# Editing a nanobody against a Salinisphaera DUF2188 protein

The surface this nanobody covers consists of neighbouring strands, a short loop and one side of a helix, with aromatic and small side chains lying close together. It belongs to a DUF2188 domain-containing protein from Salinisphaera.

Target sequence: MSPAEFPEPEVAFWVHETHRLASGGSLTTFAAGPFDQPEEAKQARQQLHAAEPGRNLHCAEHRIYE

Starting nanobody: QVQLVESGGGSVQAGGSLRLSCAASGQTRSIALLGWFRQAPGKEREGVAALIKMGGETYYADSVKGRFTVSLDNAKNTVYLQMNSLKPEDTALYYCAAGKRFIGNPLSEGQYDYWGQGTQVTVSA

Folding the sequences together gives this model.
């Protein structure tokens, strides 16, 4: 029985969106997630980008224990 | 699996307030998205409010913005919908919903995996 059956600290992958504010700052929001694998987040980002190419989207890893 | 039980529905006069509750149980750590939906007779079910559990971002339908507030009590695994300045048009069966993830609009019912049975809200003129 391998160690892979025991949980490691859980991480999740998200797609973030950065919005420019009228004040000149920026705001980052979640656009998709959470995903178990980084490739799932990448594909979700590509899907959202294809639908709306002007969105400022990027993938990020987050720890679930918060 | 996740179970959702709504409560707090009832009848109220226009201008009044109600607070809906939705208690979540089961594998609640898998929940990433919480939402409230409503369905009036003869209409399609529509998204009312949503909350992303990580970070606490909220989303509202234009028809309820400024009047309704969604919130989460993590300790109780309970999501609330505070409904103020109620109108007869808010009369509907209100559903709590939860999703394990989302892609796209948090107010779209396709983003949700688990649903409660609904609680009736009736607003009289």
């Amino acid at each position: 029985m391998s160690p892979a059956e025991f949980p490691e600290p859980e991480v999740a992958f998200w797609v973030h969106e950065t919005h420019r504010l009228a004040s000149g700052g920026s705001l980052t929001t979640f656009a998709a997630g959470p995903f178990d694998q980084p490739e799932e987040a990448k594909q979700a980002r590509q899907q959202l980008h294809a639908a709306e190419p002007g969105r400022n989207l990027h993938c990020a890893e987050h720890r679930i224990y918060e | 699996q996740v179970q959702l039980v709504e409560s707090g529905g009832g009848s109220v006069q226009a201008g009044g307030s109600l607070r809906l509750s939705c208690a979540a149980s089961g594998q609640t750590r898998s929940i990433a998205l919480l939402g409230w939906f409503r369905q009036a007779p003869g209409k399609e079910r529509e998204g009312v409010a949503a909350l992303i559990k990580m970070g606490g971002e909220t989303y509202y339908a234009d028809s309820v913005k400024g009047r309704f507030t969604v919130s989460l009590d993590n300790a109780k695994n309970t999501v609330y919908l505070q409904m103020n300045s109620l109108k007869p048009e808010d009369t509907a069966l209100y559903y709590c919903a939860a999703g394990k993830r989302f892609i796209g609009n948090p107010l779209s019912e396709g983003q949700y995996d688990y649903w409660g049975q609904g609680t009736q809200v009736t607003v009289s003129a």

Structures and outcomes alike are computed rather than measured, with each effect taken from a comparison of scores for predicted interfaces. Numbering runs sequentially along each chain and follows no antibody scheme. Every edit is in the binder, whose recognition loops are CDR1, CDR2 and CDR3. Each design is made from and compared with the working design, the best so far.

## Design 1: Y59W and F102E

Binder Y59 in CDR2 grazes target F30. F102 in CDR3 lies against target W14, F30, A31 and A32, and shares a backbone hydrogen bond with target G33. What happens with tryptophan at 59 and glutamate at 102?

Result: The design ranks lower and has no reliable pose. A charge probably suits the nonpolar surroundings of F102 poorly, though Y59W may contribute.

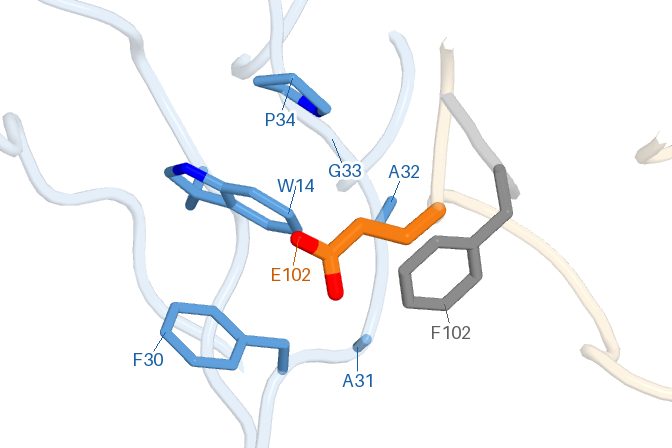
F102E laid onto the earlier design's pose near target W14, F30 and G33, with the old side chain gray, the new one orange and target residues blue. Dashes in these pictures mark polar contacts in a single prediction; the text goes by what most predictions agree on, which may be fewer bonds.

## Design 2: A32S, M54I and E57R

Binder A32 in CDR1 touches target P34. In CDR2, M54 contacts target W14, F30 and H62, while E57 rests on target T29 and hydrogen-bonds to the F30 backbone. How do serine, isoleucine and arginine fare in their places?

Result: The predicted effect is negative, and the binder's placement becomes uncertain. An added hydroxyl, a branched chain and a reversed charge arrive together, so none can be singled out.

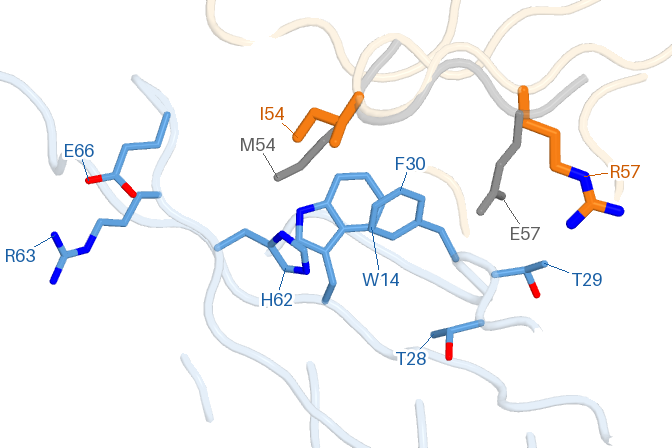
M54I and E57R near target W14, T29, F30 and H62.

## Design 3: M54V and I103L

Binder M54 reaches target W14, F30 and H62. I103 in CDR3 sits against target A32, F35 and the helix residues A44 and L48. What follows when both are exchanged for other nonpolar residues?

Result: This is a poorer predicted binder, with no dependable pose. Valine shortens one side chain and leucine moves the branch of the other, so shape may matter beyond hydrophobicity.

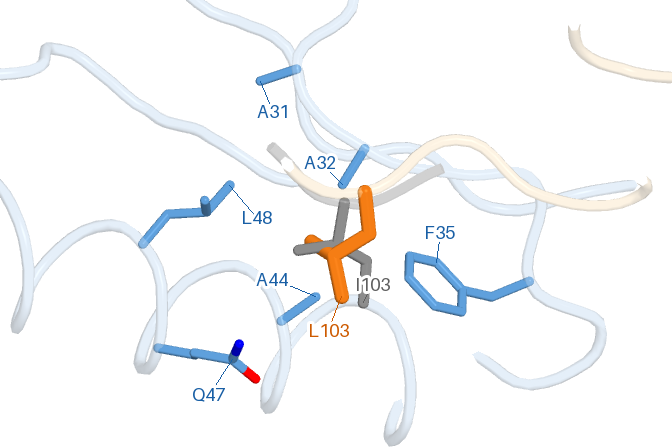
I103L near target A32, F35, A44 and L48.

## Design 4: I52M and I103V

Binder I52 in CDR2 leans on target W14 and F30, and I103 spans target A32, F35, A44 and L48. What do a flexible methionine and a smaller valine do here?

Result: The pair is expected to reduce affinity, and no convincing complex emerges. Valine could leave a gap beside the helix, or methionine could fit the aromatic rings less snugly.

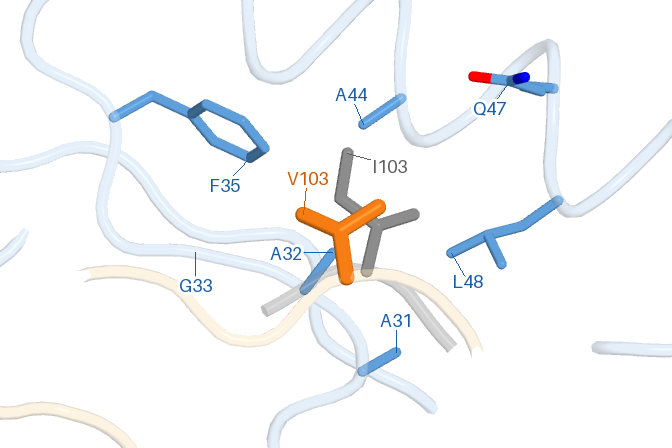
I103V near target A32, F35, A44 and L48.

## Design 5: Y59S and I103L

Binder Y59 only brushes target F30, whereas I103 nestles between target A32, F35, A44 and L48. How does leucine at 103 do alongside serine at 59?

Result: The design is inferior by the score, and its pose is unresolved. I103L has now appeared in two lower-ranking designs, which casts suspicion on it without isolating it.

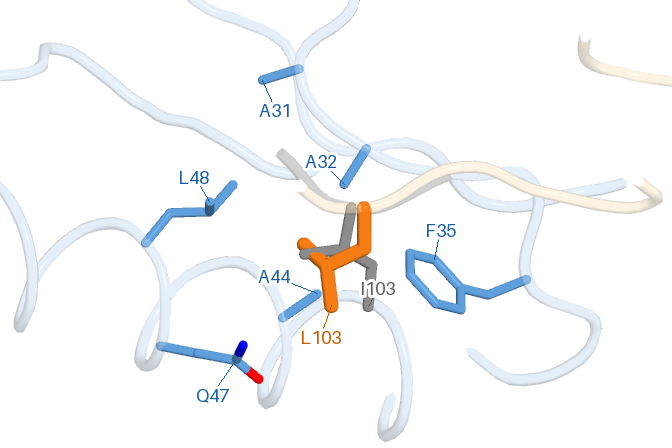
I103L beside target F35, A44, Q47 and L48.

## Design 6: E57L

Binder E57 contacts target T29 and hydrogen-bonds to the backbone of target F30. What does a nonpolar leucine do on this strand?

Result: It ranks lower, and the binder cannot be placed with confidence. Leucine's side chain cannot form the hydrogen bond, but nothing shows that this is the cause.

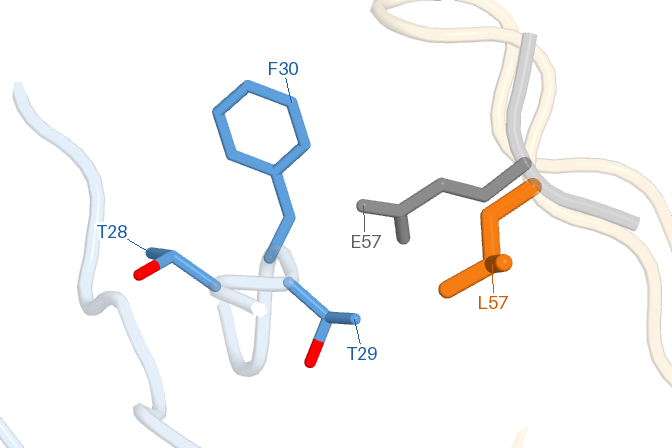
E57L beside target T28, T29 and F30.

## Design 7: K100I

Binder K100 in CDR3 makes only glancing contact with target P34. What is the effect of isoleucine here?

Result: The predicted effect is negative, with no trustworthy pose. So faint a contact does not explain it. A side chain that branches next to the backbone might disturb the shape of CDR3.

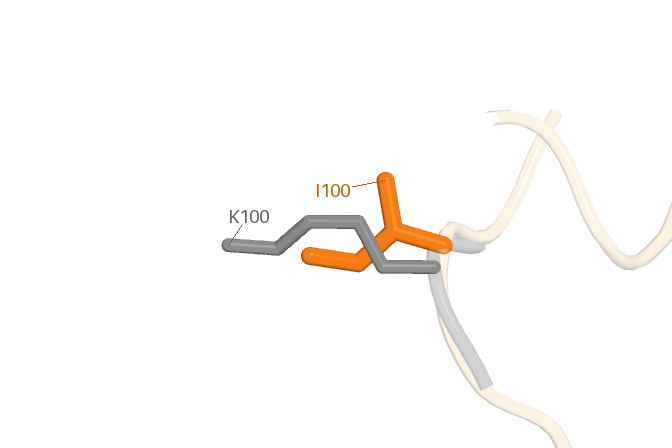
K100I, with no target residue close enough to be drawn.

## Design 8: M54E

Binder M54 lies against target W14, F30 and H62. How does a negatively charged glutamate compare?

Result: The edit is expected to enhance affinity, and it enters the working design. E54 keeps the contacts with target W14 and F30 but loses H62. Elsewhere, binder G104 gains a backbone hydrogen bond with target A31. Glutamate's unbranched stem can plausibly rest on the rings while its charge stays exposed to water, and the binder may settle better against the strand.

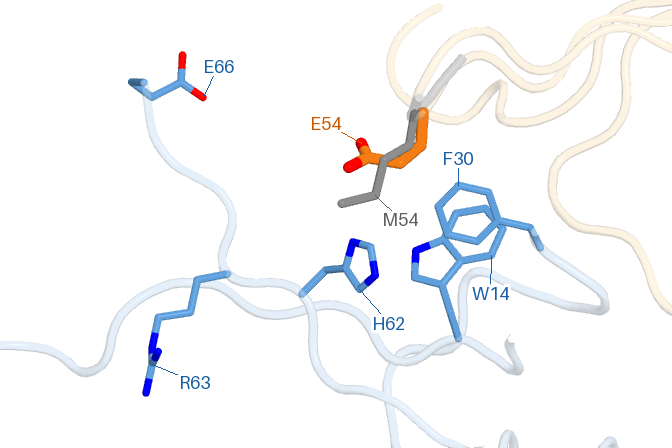
M54E near target W14, F30, H62 and R63.

## Design 9: R101K and I103D

In the working design, CDR3 residue R101 touches target F35, hydrogen-bonds to the target P34 backbone and forms a salt bridge with target E40. I103 contacts target A32, F35, A44 and L48. What comes of lysine at 101 and aspartate at 103?

Result: The design ranks far lower and lacks a credible pose. Lysine keeps the positive charge, so the likelier cost is aspartate in a nonpolar niche, though the edits are not separated.

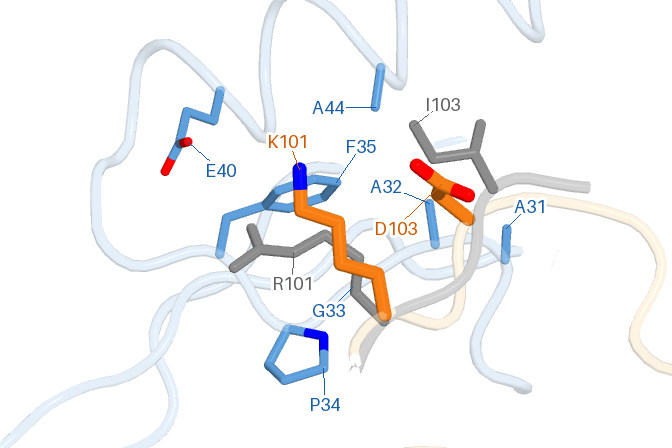
R101K and I103D laid onto the earlier design's pose near target P34, F35, E40 and A44.

## Design 10: K100L, R101G and F102Y

Binder K100 skims target P34, R101 engages target P34, F35 and E40, and F102 covers target W14 and F30 through A32, with its backbone bonded to G33. What if this stretch becomes leucine, glycine and tyrosine?

Result: It is a much poorer predicted binder, with no settled placement. Glycine may loosen the loop and tyrosine's hydroxyl may crowd the site, but the individual effects are unknown.

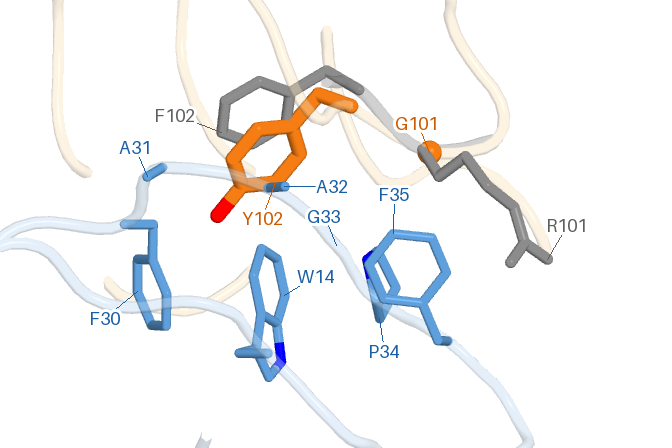
R101G and F102Y laid onto the earlier design's pose near target W14, F30, P34 and F35.

## Design 11: A32N and I103F

Binder A32 meets target P34, and binder I103 fits against target A32, F35, A44 and L48. How do larger residues fare at both positions?

Result: The design is inferior by the score, and its pose is doubtful. Either asparagine beside the target's proline or an aromatic ring beside its helix could be too bulky.

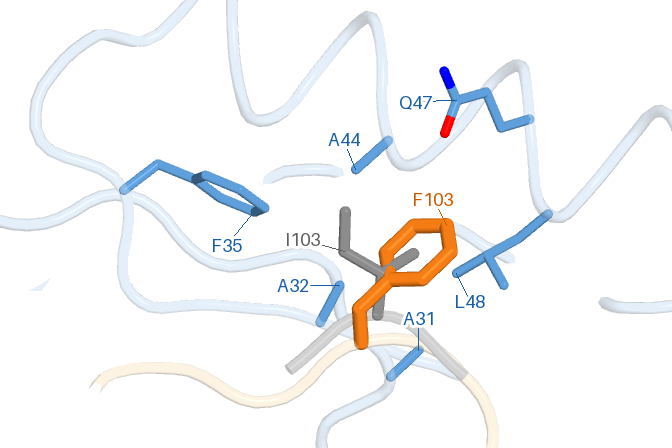
I103F near target A32, F35, A44 and L48.

## Design 12: E57F

Binder E57 now rests on both target T29 and F30, still hydrogen-bonding to the F30 backbone. What does phenylalanine change?

Result: The ranking is about the same, and the working design keeps E57. F57 touches both residues without the hydrogen bond, so that bond appears dispensable here. A broad ring may compensate in a way leucine did not, although leucine was tried before M54E.

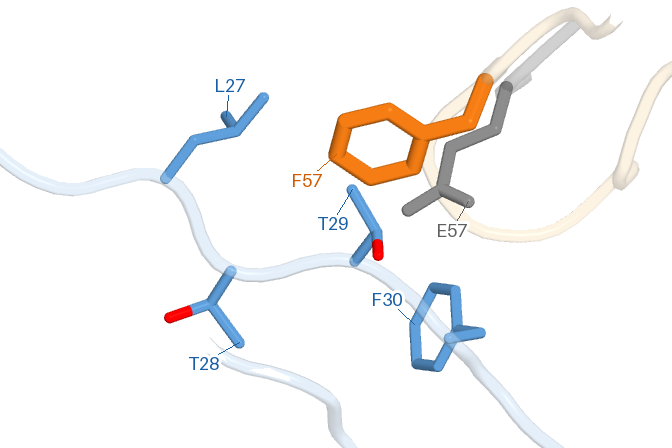
E57F beside target T28, T29 and F30.

## Design 13: L34V and R101N

Binder L34 in CDR1 has no lasting contact with the target. R101 contacts target F35, the P34 backbone and, through its salt bridge, E40. What happens with the shorter valine and asparagine?

Result: The predicted effect is strongly positive, and both edits join the working design. N101 lies against target G33 and P34, and the salt bridge is gone. V34 still makes no steady contact. A compact residue may suit the target loop better, or valine may reseat the binder's loops from within, so the credit belongs to the pair.

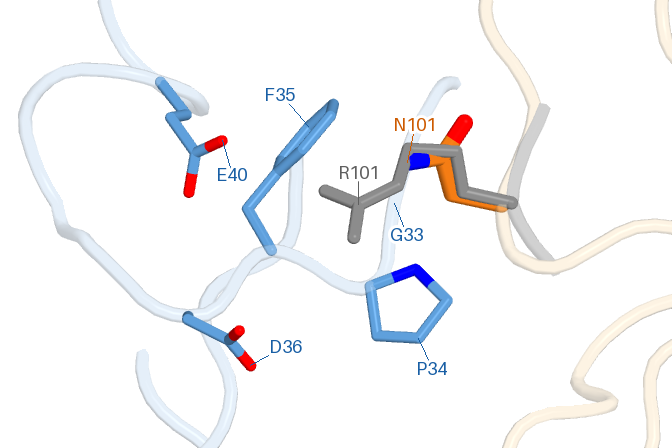
R101N near target G33, P34, F35 and E40.

## Design 14: E54I and K100I

Binder E54 rests on target W14 and F30, while K100 lightly touches target P34. How does isoleucine do at both sites?

Result: The design ranks far lower, with no reliable complex. K100I was unfavorable alone, and E54I removes a glutamate that was favorable alone, so both probably contribute.

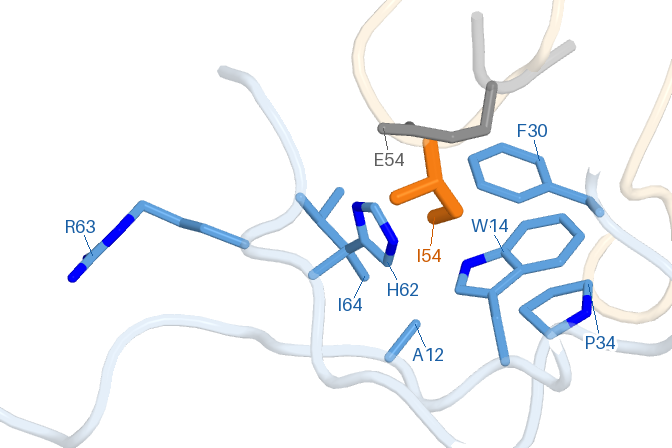
E54I near target W14, F30 and H62.

## Design 15: I52R, F102D and I103K

Binder I52 and F102 share target W14 and F30. F102 also meets target A31 to G33, and I103 reaches target A32, F35, A44 and L48. What is the effect of charging all three?

Result: The edits are expected to reduce affinity greatly, and the pose becomes uncertain. Burying charges against this largely nonpolar surface would strip them of water with little in return.

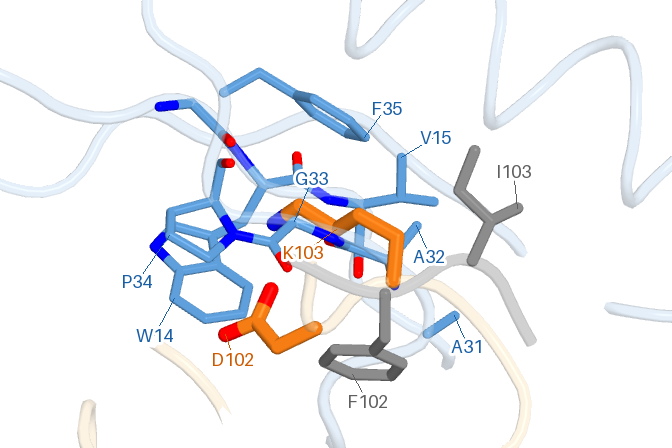
F102D and I103K laid onto the earlier design's pose near target W14, A32 and F35.

## Design 16: R29K, N105P and Q111N

Binder R29 is in CDR1, and N105 and Q111 are in CDR3. None stays in contact with the target. What do lysine, proline and asparagine do at these positions?

Result: The design is superior by the score, and all three edits pass into the working design. The new residues make no steady contact either, but binder F102 now also presses against target G33. Proline might stiffen CDR3 in a useful shape, though no edit is isolated.

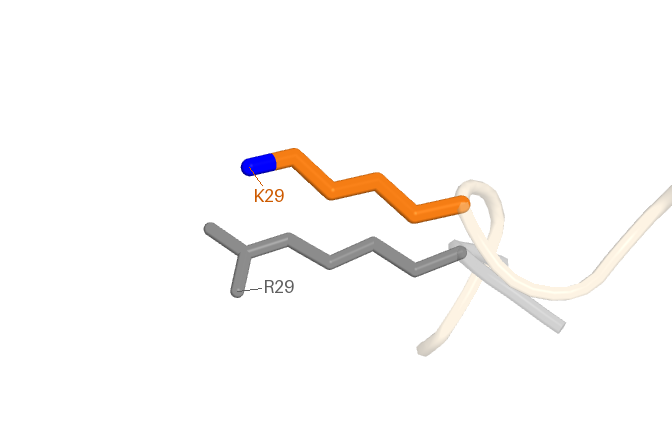
R29K, with no target residue near enough to be drawn.

## Design 17: F102W

Binder F102 contacts target W14 and F30 through G33, with a backbone hydrogen bond to G33. How does the larger tryptophan ring compare?

Result: This is a far poorer predicted binder. W102 keeps the hydrogen bond and the other contacts but no longer presses on target G33. That small change hardly explains so large a drop, which suggests that the bigger ring strains the fit.

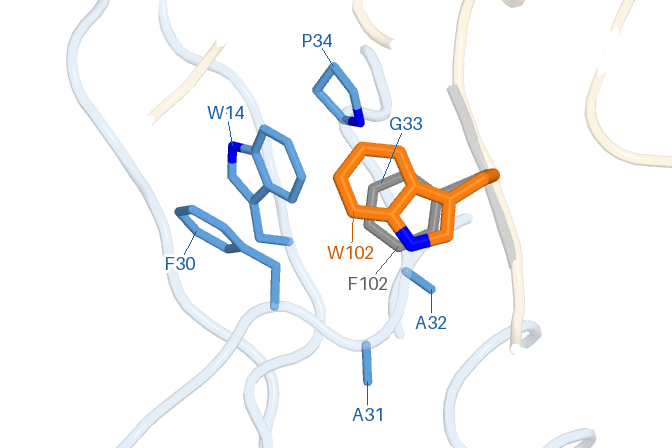
F102W near target W14, F30, A32 and G33.

## Design 18: E57F

In the present working design, binder E57 touches target T29 and F30 without its earlier hydrogen bond. What does phenylalanine do in this setting?

Result: The predicted effect is roughly neutral, and E57 stays. F57 contacts only target F30, so touching T29 seems to count for little.

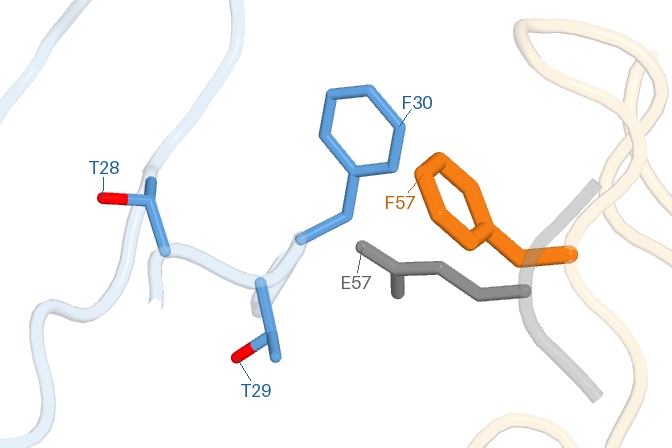
E57F near target T28, T29 and F30.

## Design 19: I52V and F102W

Binder I52 lies against target W14 and F30, as does F102, which extends to target G33. What happens when one shrinks and the other grows?

Result: The design is far inferior by the score. V52 loses target F30 and only grazes W14. W102 gains another hydrogen bond to the target G33 backbone but again stops pressing against that residue. Tryptophan alone caused a large drop, and a smaller neighbour does not rescue it.

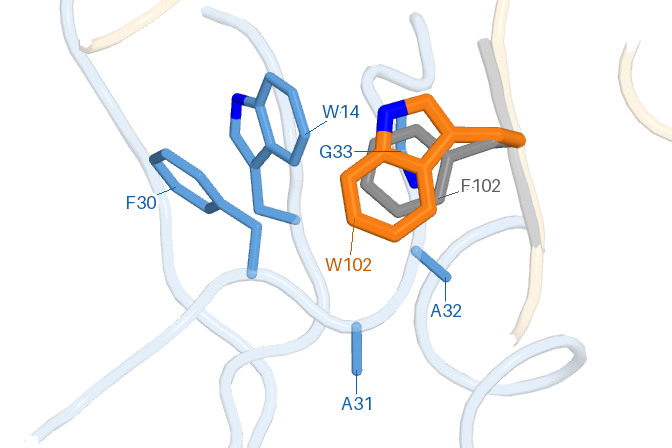
F102W beside target W14, F30, A31 and G33.

## What the predictions favor

The best design overall is design 16, which carries R29K, L34V, M54E, R101N, N105P and Q111N. It ranks far higher than the starting nanobody, and its predicted interface is moderately confident.

Final nanobody: QVQLVESGGGSVQAGGSLRLSCAASGQTKSIALVGWFRQAPGKEREGVAALIKEGGETYYADSVKGRFTVSLDNAKNTVYLQMNSLKPEDTALYYCAAGKNFIGPPLSEGNYDYWGQGTQVTVSA

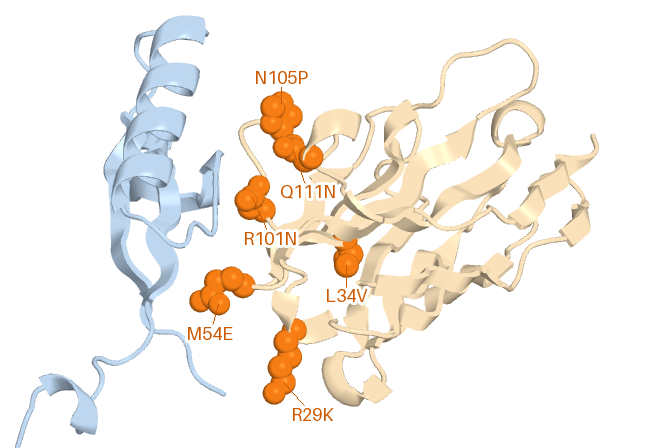
The whole final complex, with the target pale blue, the binder pale orange and side chains that differ from the start shown as orange spheres.

The predictions favor closely fitted nonpolar side chains at the centre. Binder F102 covers target W14 and F30 through G33, I52 shares W14 and F30, and I103 fills the space by target A32, F35, A44 and L48. Every design that changed one of these three ranked lower, although only F102W was tried alone. Backbone hydrogen bonds from binder F102 to target G33 and from G104 to target A31 accompany this packing.

Around the centre, the predictions favor glutamate at binder 54 and a compact asparagine at 101, paired with V34, against target G33 to F35. A salt bridge to target E40 appears unnecessary. Binder A32 stays small against target P34, and position 57 accepts glutamate or phenylalanine. Residues with little or no contact also matter, as K100I and the combination of K29, P105 and N111 indicate.

The predictions argue against charges at binder 52, 102 and 103, tryptophan at 102, isoleucine at 100 and, at least in the starting nanobody, leucine at 57.